User: What is the target?

Reply: It is cytokinin riboside 5'-monophosphate phosphoribohydrolase, an enzyme that releases active cytokinins from their nucleotide precursors.

User: Here is the target sequence: MYKNICFFCGSNSGLDNTFTEQTRKLIRYIKNNNYNIVYGGGKIGLMGVVAEEGMKQGVEVTGIMPKFLIDKEIGNDEISRLIEVRNMSERIQEMLRISEGFVVLPGGFGTYEEFFEILSWSQMGLHKKPIGLLNINGFFNPLEKLLEGCINSGFAPKENMNLFILEDDPEKLMKKMQNFHHTMPNKYVN

And the starting 63-residue minibinder: MKRRRTYIKLKEPPDEDGNPTYIFIYADDDGVLASEELTVNIFDEGSWDEVREAFEEFKRRVQ

Predicted starting complex, target first:
């Protein structure tokens, strides 16, 4: 069975070489475990690093990109294949359809938007796939506190913190994702 | 210079049973040179393998 991991990450590489180095380490682990890559189709920043390292390791890399971005700039044409979709909504729906899990790398507002969309769909039971955040240099520590705030103020049940995995080590992250079990239908809590 | 591309386009809407259709496209700056369609059962565990294998075969034929 051909299995994909979808990557959400920034179009910039960040200011610290560790972002790039840990991303490459994670992609080598992807190769070693016979996964393939789905991502947004771009060629710069951490997106570019994911694609470049994936292709270097002999992993199949599928990009999914809406037509308006393809029309503005050529997508990465050094990957295994590109899927053109009509808009951003179709992009994430197709990513969900063909991927068995999601890895979130450091990025900007678009990366957070993608994470929250997949997290929200998991909370509603629209998918049961693992979501892993690679917490390079503690990048996602403020996000974890934000999510805990939702629970502490009574806007989400504490079990919703089990819908995602946060790890600073690529191997630990992927092992936890492989053992992930989605919590059965959650009831709203008071 | 004419730049050749081989890619996949997701056809909208899905078919009447909700199954996705993928259009395989070989094109240059002037337009489409070859295309094929494939509809897969969205609930089939092997459906992505079917799309991937068919697209690789399409690429071999046009390149």
């Amino acid at each position: 069975m051909y299995k994909n991991i979808c990557f959400f990450c920034g179009s910039n590489s960040g200011l610290d070489n560790t972002f790039t180095e840990q991303t490459r380490k994670l992609i080598r682990y992807i190769k070693n475990n016979n996964y393939n890559i789905v991502y947004g189709g771009g060629k710069i920043g951490l997106m570019g690093v994911v694609a470049e390292e994936g292709m270097k390791q002999g992993v199949e890399v599928t990009g999914i990109m809406p037509k308006f971005l393809i029309d503005k700039e050529i997508g990465n044409d050094e990957i295994s294949r590109l899927i053109e979709v009509r808009n951003m909504s179709e992009r994430i729906q197709e990513m969900l359809r063909i991927s068995e899990g999601f890895v979130v790398l450091p990025g900007g507002f678009g990366t957070y938007e993608e994470f929250f969309e997949i997290l929200s769909w998991s909370q509603m039971g629209l998918h049961k796939k693992p979501i892993g955040l690679l917490n390079i240099n503690g990048f996602f520590n403020p996000l974890e506190k934000l999510l805990e705030g939702c629970i502490n103020s009574g806007f989400a049940p504490k079990e919703n913190m089990n819908l995602f995995i946060l790890e600073d080590d690529p191997e630990k992250l992927m092992k936890k994702m492989q053992n992930f079990h989605h919590t059965m239908p959650n009831k709203y809590v008071n | 210079m004419k730049r050749r591309r081989t890619y996949i386009k997701l056809k909208e809407p899905p078919d009447e049973d909700g199954n996705p259709t993928y259009i395989f496209i070989y094109a240059d700056d002037d337009g489409v040179l070859a295309s094929e369609e494939l509809t897969v059962n969205i609930f089939d565990e092997g459906s992505w393998d079917e799309v991937r294998e068919a697209f690789e075969e399409f690429k071999r034929r046009v390149q």

Where does it sit?

Reply: Its first strand pairs with the target strand around Leu82 and Glu84. Its helix lies by target Tyr2, Glu60 and Arg81, and its second strand faces the target helix bearing Glu94 and Arg97. All structures and binding outcomes here are computed predictions, not measurements. Each round is compared with the incumbent, the best design so far.

User: What do G46W, W48F and R52D do together?

Reply: Binder Gly46, in a loop, grazes target Met1. In the binder's helix, Trp48 packs against target Tyr2, Thr62, Arg81, Ile83 and Ile98, while Arg52 touches target Tyr2 and Arg81 and forms a salt bridge with Glu60. The trio is predicted to diminish binding sharply, and no reliable pose emerges. A smaller ring and an acid facing target Glu60 could both hurt, but their effects cannot be separated.

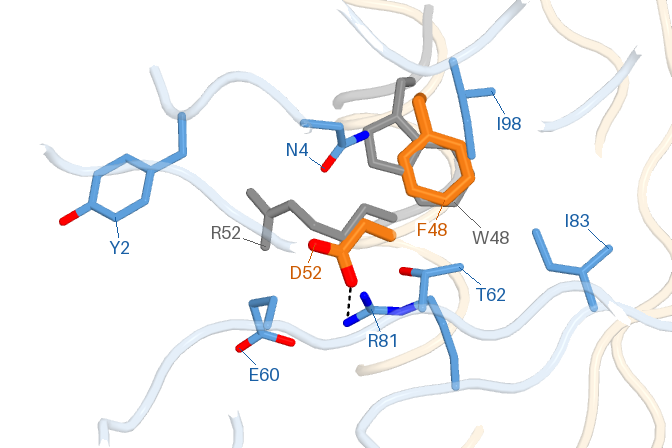
W48F and R52D near target Tyr2, Glu60, Arg81 and Ile83, with old side chains gray, new ones orange and target residues blue. The close-ups each come from a single predicted structure, whose polar contacts are dashed; only those that persist from model to model count as bonds in the text.

User: And I8M?

Reply: Binder Ile8, in the first strand, makes backbone hydrogen bonds with target Leu82 and Glu84 and rests on Ile83. Methionine is predicted to diminish binding. It keeps those contacts and adds target Arg81, so lost contacts are not the explanation. Branched isoleucine may simply support the strand better.

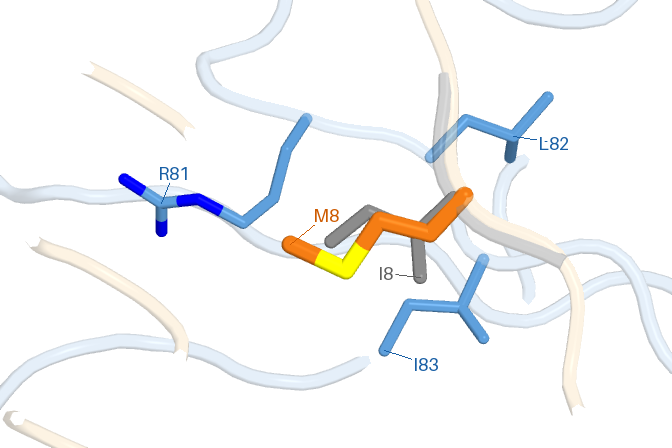
I8M beside target Arg81, Leu82 and Ile83.

User: What about I42V?

Reply: Binder Ile42 leans on target Arg97 from a loop. Predicted binding stays about level, and the change is not kept. Valine still reaches that arginine, suggesting the extra carbon is dispensable.

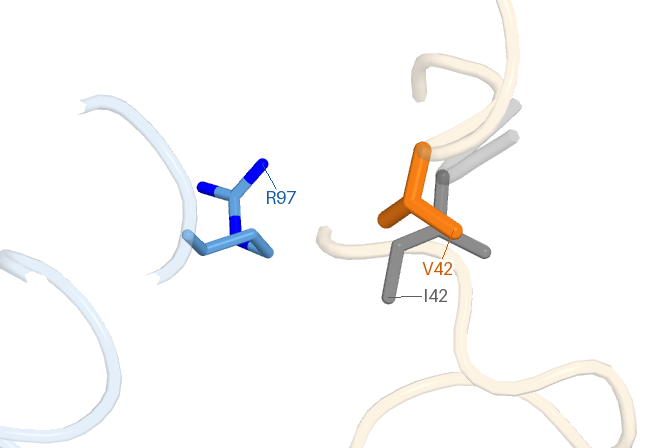
I42V next to target Arg97.

User: How does E12L fare?

Reply: Binder Glu12, in a loop, touches target Arg86 and Glu90, close to the latter's like charge. Leucine is predicted to diminish binding greatly, leaving no trustworthy pose. Perhaps this charged patch suits a polar residue despite the apparent repulsion.

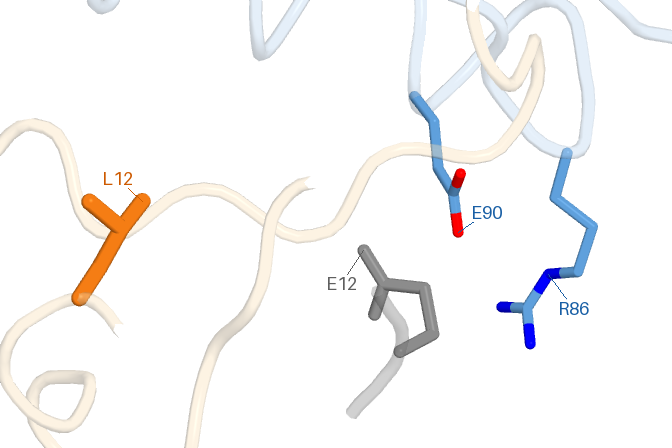
E12L, overlaid on the incumbent's pose, with target Arg86 and Glu90.

User: Suppose K11D, I42V and F43N come together?

Reply: All lie in binder loops. Lys11 and Phe43 have no lasting target contact, and Ile42 rests on target Arg97. The set is predicted to boost binding and becomes the incumbent. Val42 keeps its contact, Asn43 makes none, and Asp11 brushes target Arg86, where an acid may suit better than lysine. Since I42V alone is neutral, the gain probably involves the others, though neither is isolated.

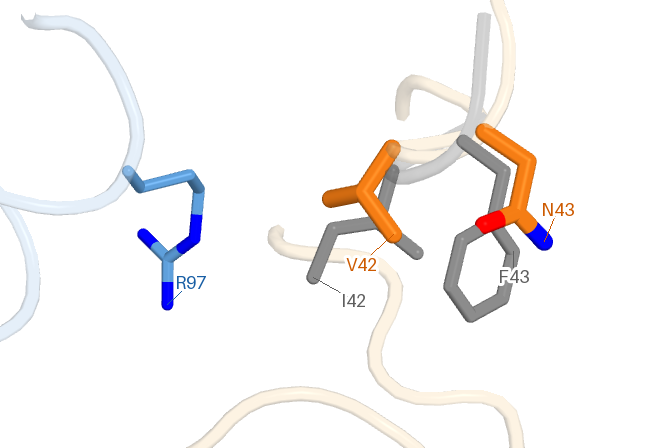
I42V and F43N with target Arg97.

User: What happens with V42S, F55K and E56Q?

Reply: Binder Val42 touches target Arg97. From the helix, Phe55 packs on target Arg81 and Glu56 forms a salt bridge with it. A steep drop in binding is predicted. Ser42 keeps its contact, but Lys55 finds no stable partner, Gln56 only skims target Glu60, and binder Lys59 loses its hydrogen bond to the target Ser80 backbone. Added positive charge near target Arg81 is one plausible cause.

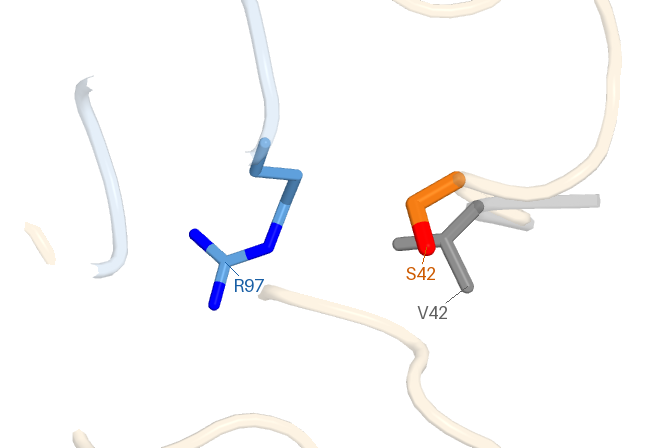
V42S beside target Arg97.

User: And Y22L?

Reply: Binder Tyr22, in the second strand, packs against target Glu94 and hydrogen-bonds to it. This change is predicted to diminish binding severely, with no dependable pose. Leucine has neither ring nor hydroxyl, so it probably cannot serve that glutamate as tyrosine does.

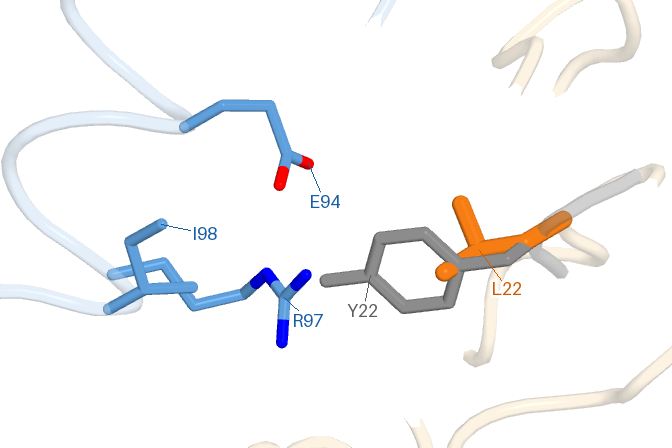
Y22L with target Glu94, Arg97 and Ile98.

User: What does E56Y do?

Reply: It replaces the binder glutamate that pairs with target Arg81. Binding is predicted to be essentially unchanged, so the incumbent stays. Tyr56 makes no persistent contact, and binder Lys59 again lets go of target Ser80. Both interactions appear expendable, so their loss alone is unlikely to explain the earlier round containing E56Q.

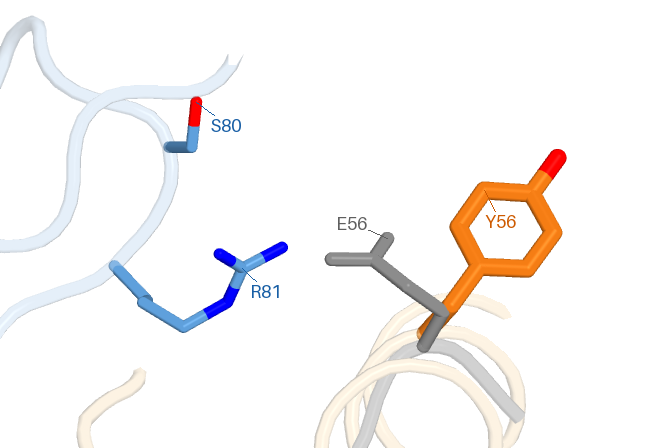
E56Y near target Ser80 and Arg81.

User: How about P20L?

Reply: Binder Pro20, in the second strand, lies against target Arg97. Leucine is predicted to boost binding and joins the incumbent. It keeps that contact, while binder Pro14 now meets target Arg97, Leu10 reaches target Ile83, and Asp11 makes a backbone hydrogen bond to target Arg86. Leucine may fit the arginine's hydrocarbon stem better and let the neighboring loop settle.

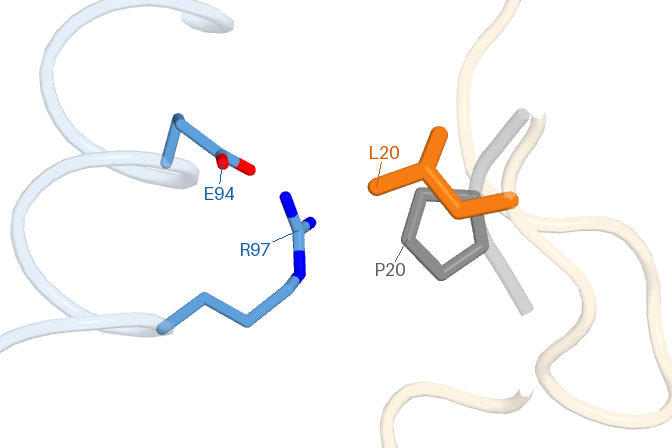
P20L with target Glu94 and Arg97.

User: What comes of K9A, E45L and F55Y?

Reply: Binder Lys9, in the first strand, now rests on target Glu84, loop residue Glu45 on target Met1, and Phe55 on target Arg81. Together the changes are predicted to diminish binding. Tyr55 holds its contact, but Ala9 hardly reaches its partner and Leu45 has none. Losing lysine beside an acid may contribute, though this round cannot assign blame.

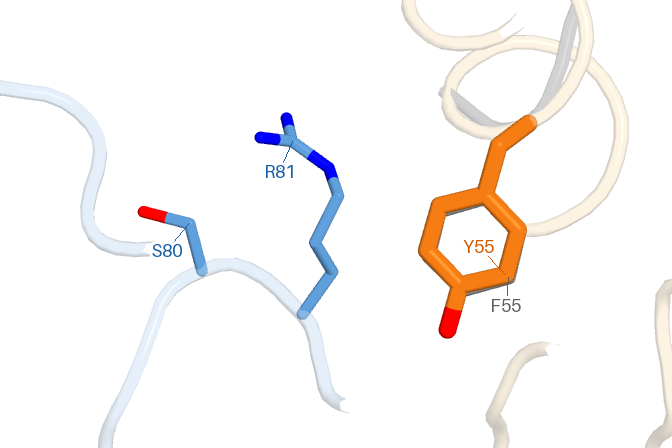
F55Y near target Ser80 and Arg81.

User: And R52Q by itself?

Reply: Binder Arg52 pairs with target Glu60, hydrogen-bonds to target Tyr2, and packs on Tyr2 and the like-charged Arg81. Glutamine is predicted to diminish binding. It hydrogen-bonds to target Arg81, but the salt bridge goes, as does binder Asp49's bond to the target Tyr2 backbone. Binder Glu56 also ends up near target Glu60, so the arginine's positive charge probably matters here.

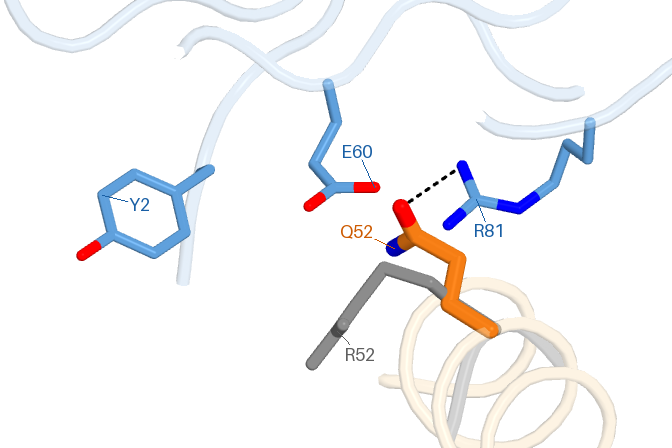
R52Q among target Tyr2, Glu60 and Arg81.

User: What about L10F, Y22R and W48P?

Reply: Binder Leu10 packs on target Ile83, Val85 and Glu94 and bonds backbone to backbone with Glu84. Binder Tyr22 holds target Glu94, and Trp48 covers target Thr62, Arg81, Ile83 and Ile98. Predicted binding falls drastically, and no credible pose remains. Crowding at position 10, losing the tyrosine and putting proline in a helix are all possible causes.

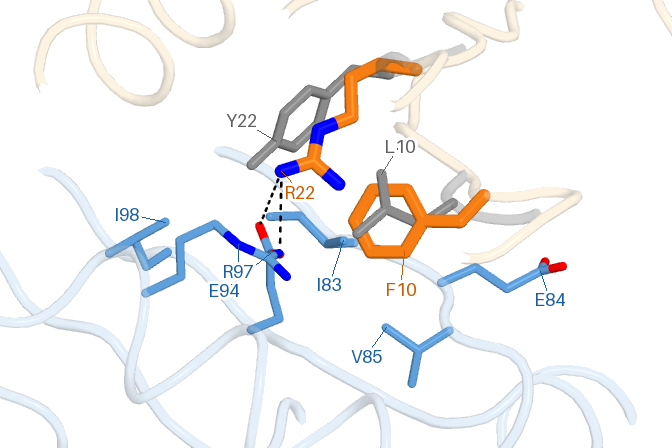
L10F and Y22R with target Ile83, Val85, Glu94 and Arg97.

User: How does K9S turn out?

Reply: Binder Lys9 lies along target Glu84, and shortening it to serine is predicted to diminish binding. Ser9 scarcely touches the glutamate, probably lacking both reach and complementary charge. Farther away, binder Asp49 and Arg52 lose contacts with target Met1 and Tyr2, respectively.

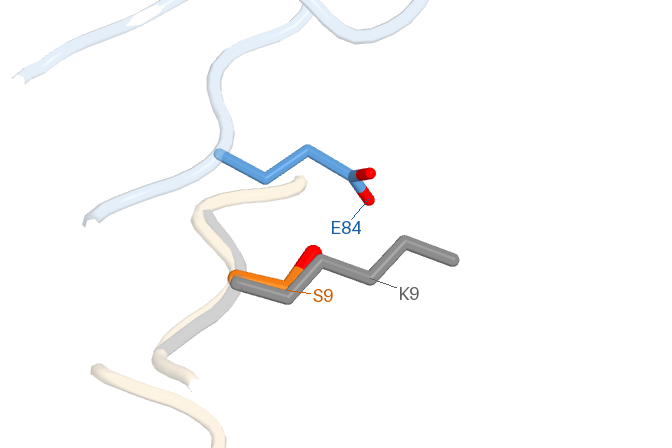
K9S beside target Glu84.

User: And D11E, L20Q and Y22L together?

Reply: Binder Asp11 has its backbone bond to target Arg86, Leu20 rests on target Arg97, and Tyr22 engages target Glu94. The combination is predicted to diminish binding heavily. Glu11 only grazes its partner, while Gln20 and Leu22 lose theirs. Y22L could suffice, given its earlier showing alone, so little follows about the other changes.

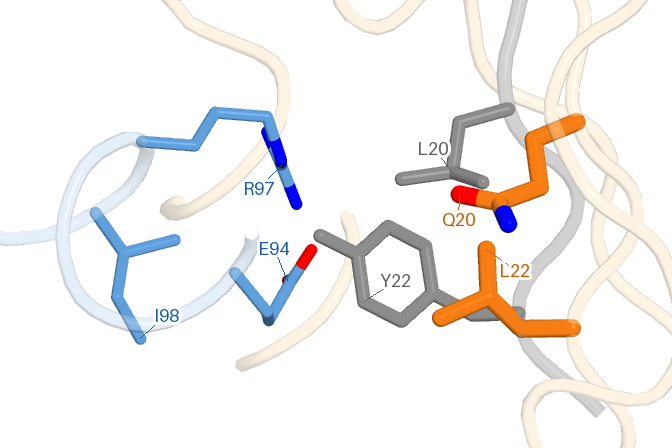
L20Q and Y22L facing target Glu94, Arg97 and Ile98.

User: What does K9T give?

Reply: Threonine replaces the binder lysine resting on target Glu84, and weaker binding is predicted. Thr9 makes only glancing contact, and binder Leu10 slips off target Val85. Threonine generally suits strands, so the result suggests that lysine's length or charge counts for more.

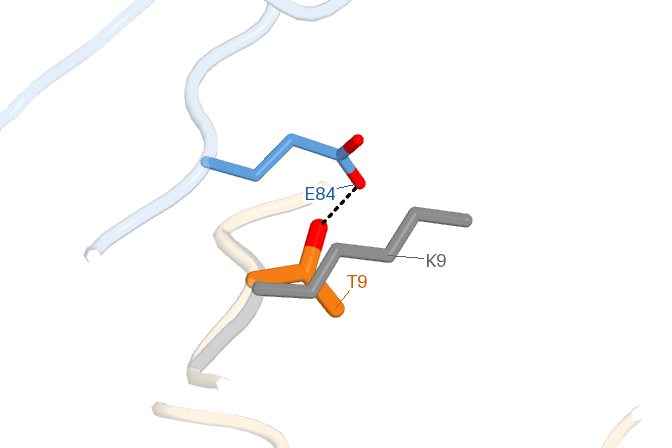
K9T next to target Glu84.

User: What about E45D?

Reply: Binder Glu45 touches target Met1. The change is predicted to leave binding much the same and is not retained. Asp45 has no consistent contact, and binder Arg52 loses its hydrogen bond to target Tyr2, so neither interaction seems to contribute much.

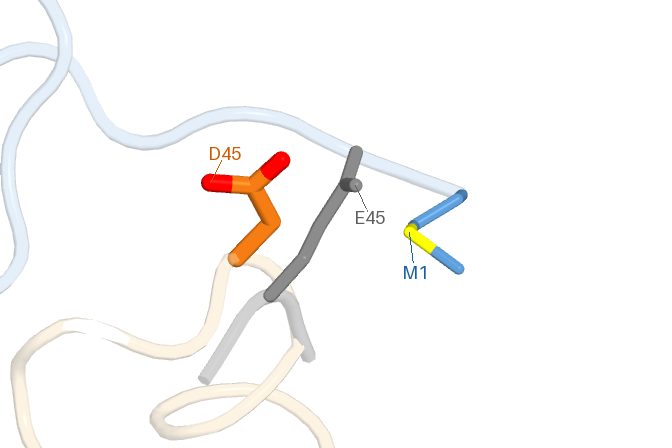
E45D near target Met1.

User: And F55D?

Reply: Binder Phe55 packs against target Arg81. Aspartate is predicted to boost binding, giving a new incumbent. It forms a salt bridge with that arginine, which apparently outweighs the lost ring and new like-charge approaches, binder Glu56 to target Glu60 and binder Lys59 to target Arg81. This preference for charge also fits the round containing F55K.

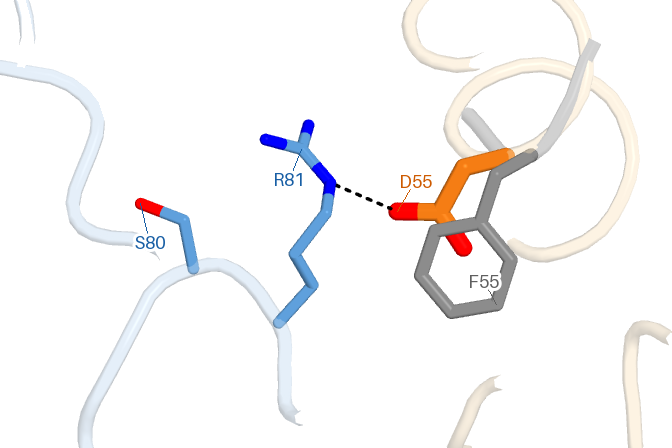
F55D with target Ser80 and Arg81.

User: How does W48Y fare?

Reply: Binder Trp48 spans target Thr62, Arg81, Ile83 and Ile98. Tyrosine is predicted to diminish binding. It retains only target Ile98, although binder Ile8 gains contact with target Arg81. The smaller ring probably cannot cover this patch.

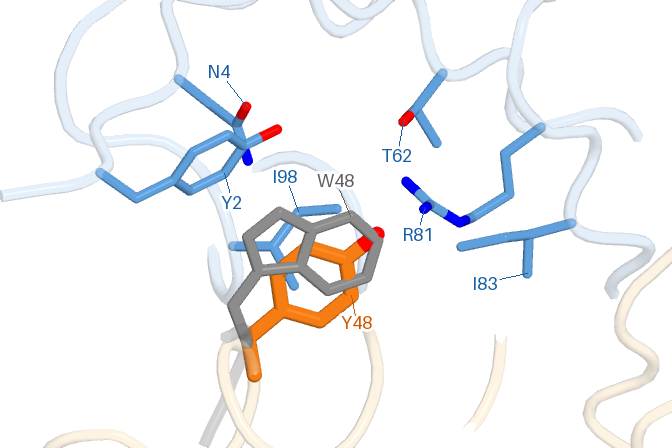
W48Y amid target Thr62, Arg81, Ile83 and Ile98.

User: Which design comes out best overall?

Reply: The one carrying K11D, P20L, I42V, F43N and F55D. It is predicted to bind far better than the start, with a confidently modeled interface.

Its sequence is: MKRRRTYIKLDEPPDEDGNLTYIFIYADDDGVLASEELTVNVNDEGSWDEVREADEEFKRRVQ

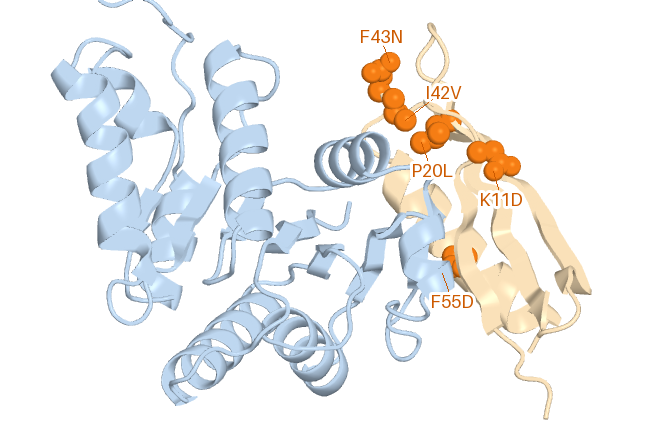
The final complex, with the target pale blue, the binder pale orange and side chains that differ from the start as orange spheres.

User: So what does this target want from a binder?

Reply: The predictions favor a strand paired with target Leu82 and Glu84, carrying branched Ile8, hydrophobic Leu10 and a long, positive Lys9. They favor the broad ring of binder Trp48 over target Ile83 and Ile98, and binder Tyr22 against target Glu94. Target Arg97 suits nonpolar packing from binder Leu20, with isoleucine or valine at position 42. On the helix, they favor opposite charges: binder Arg52 for target Glu60 and binder Asp55 for target Arg81. Binder positions 45 and 56 tolerate some change.

They argue against shrinking binder Lys9 or Trp48, neutralizing Arg52, and placing methionine at position 8 or leucine at 12 or 22.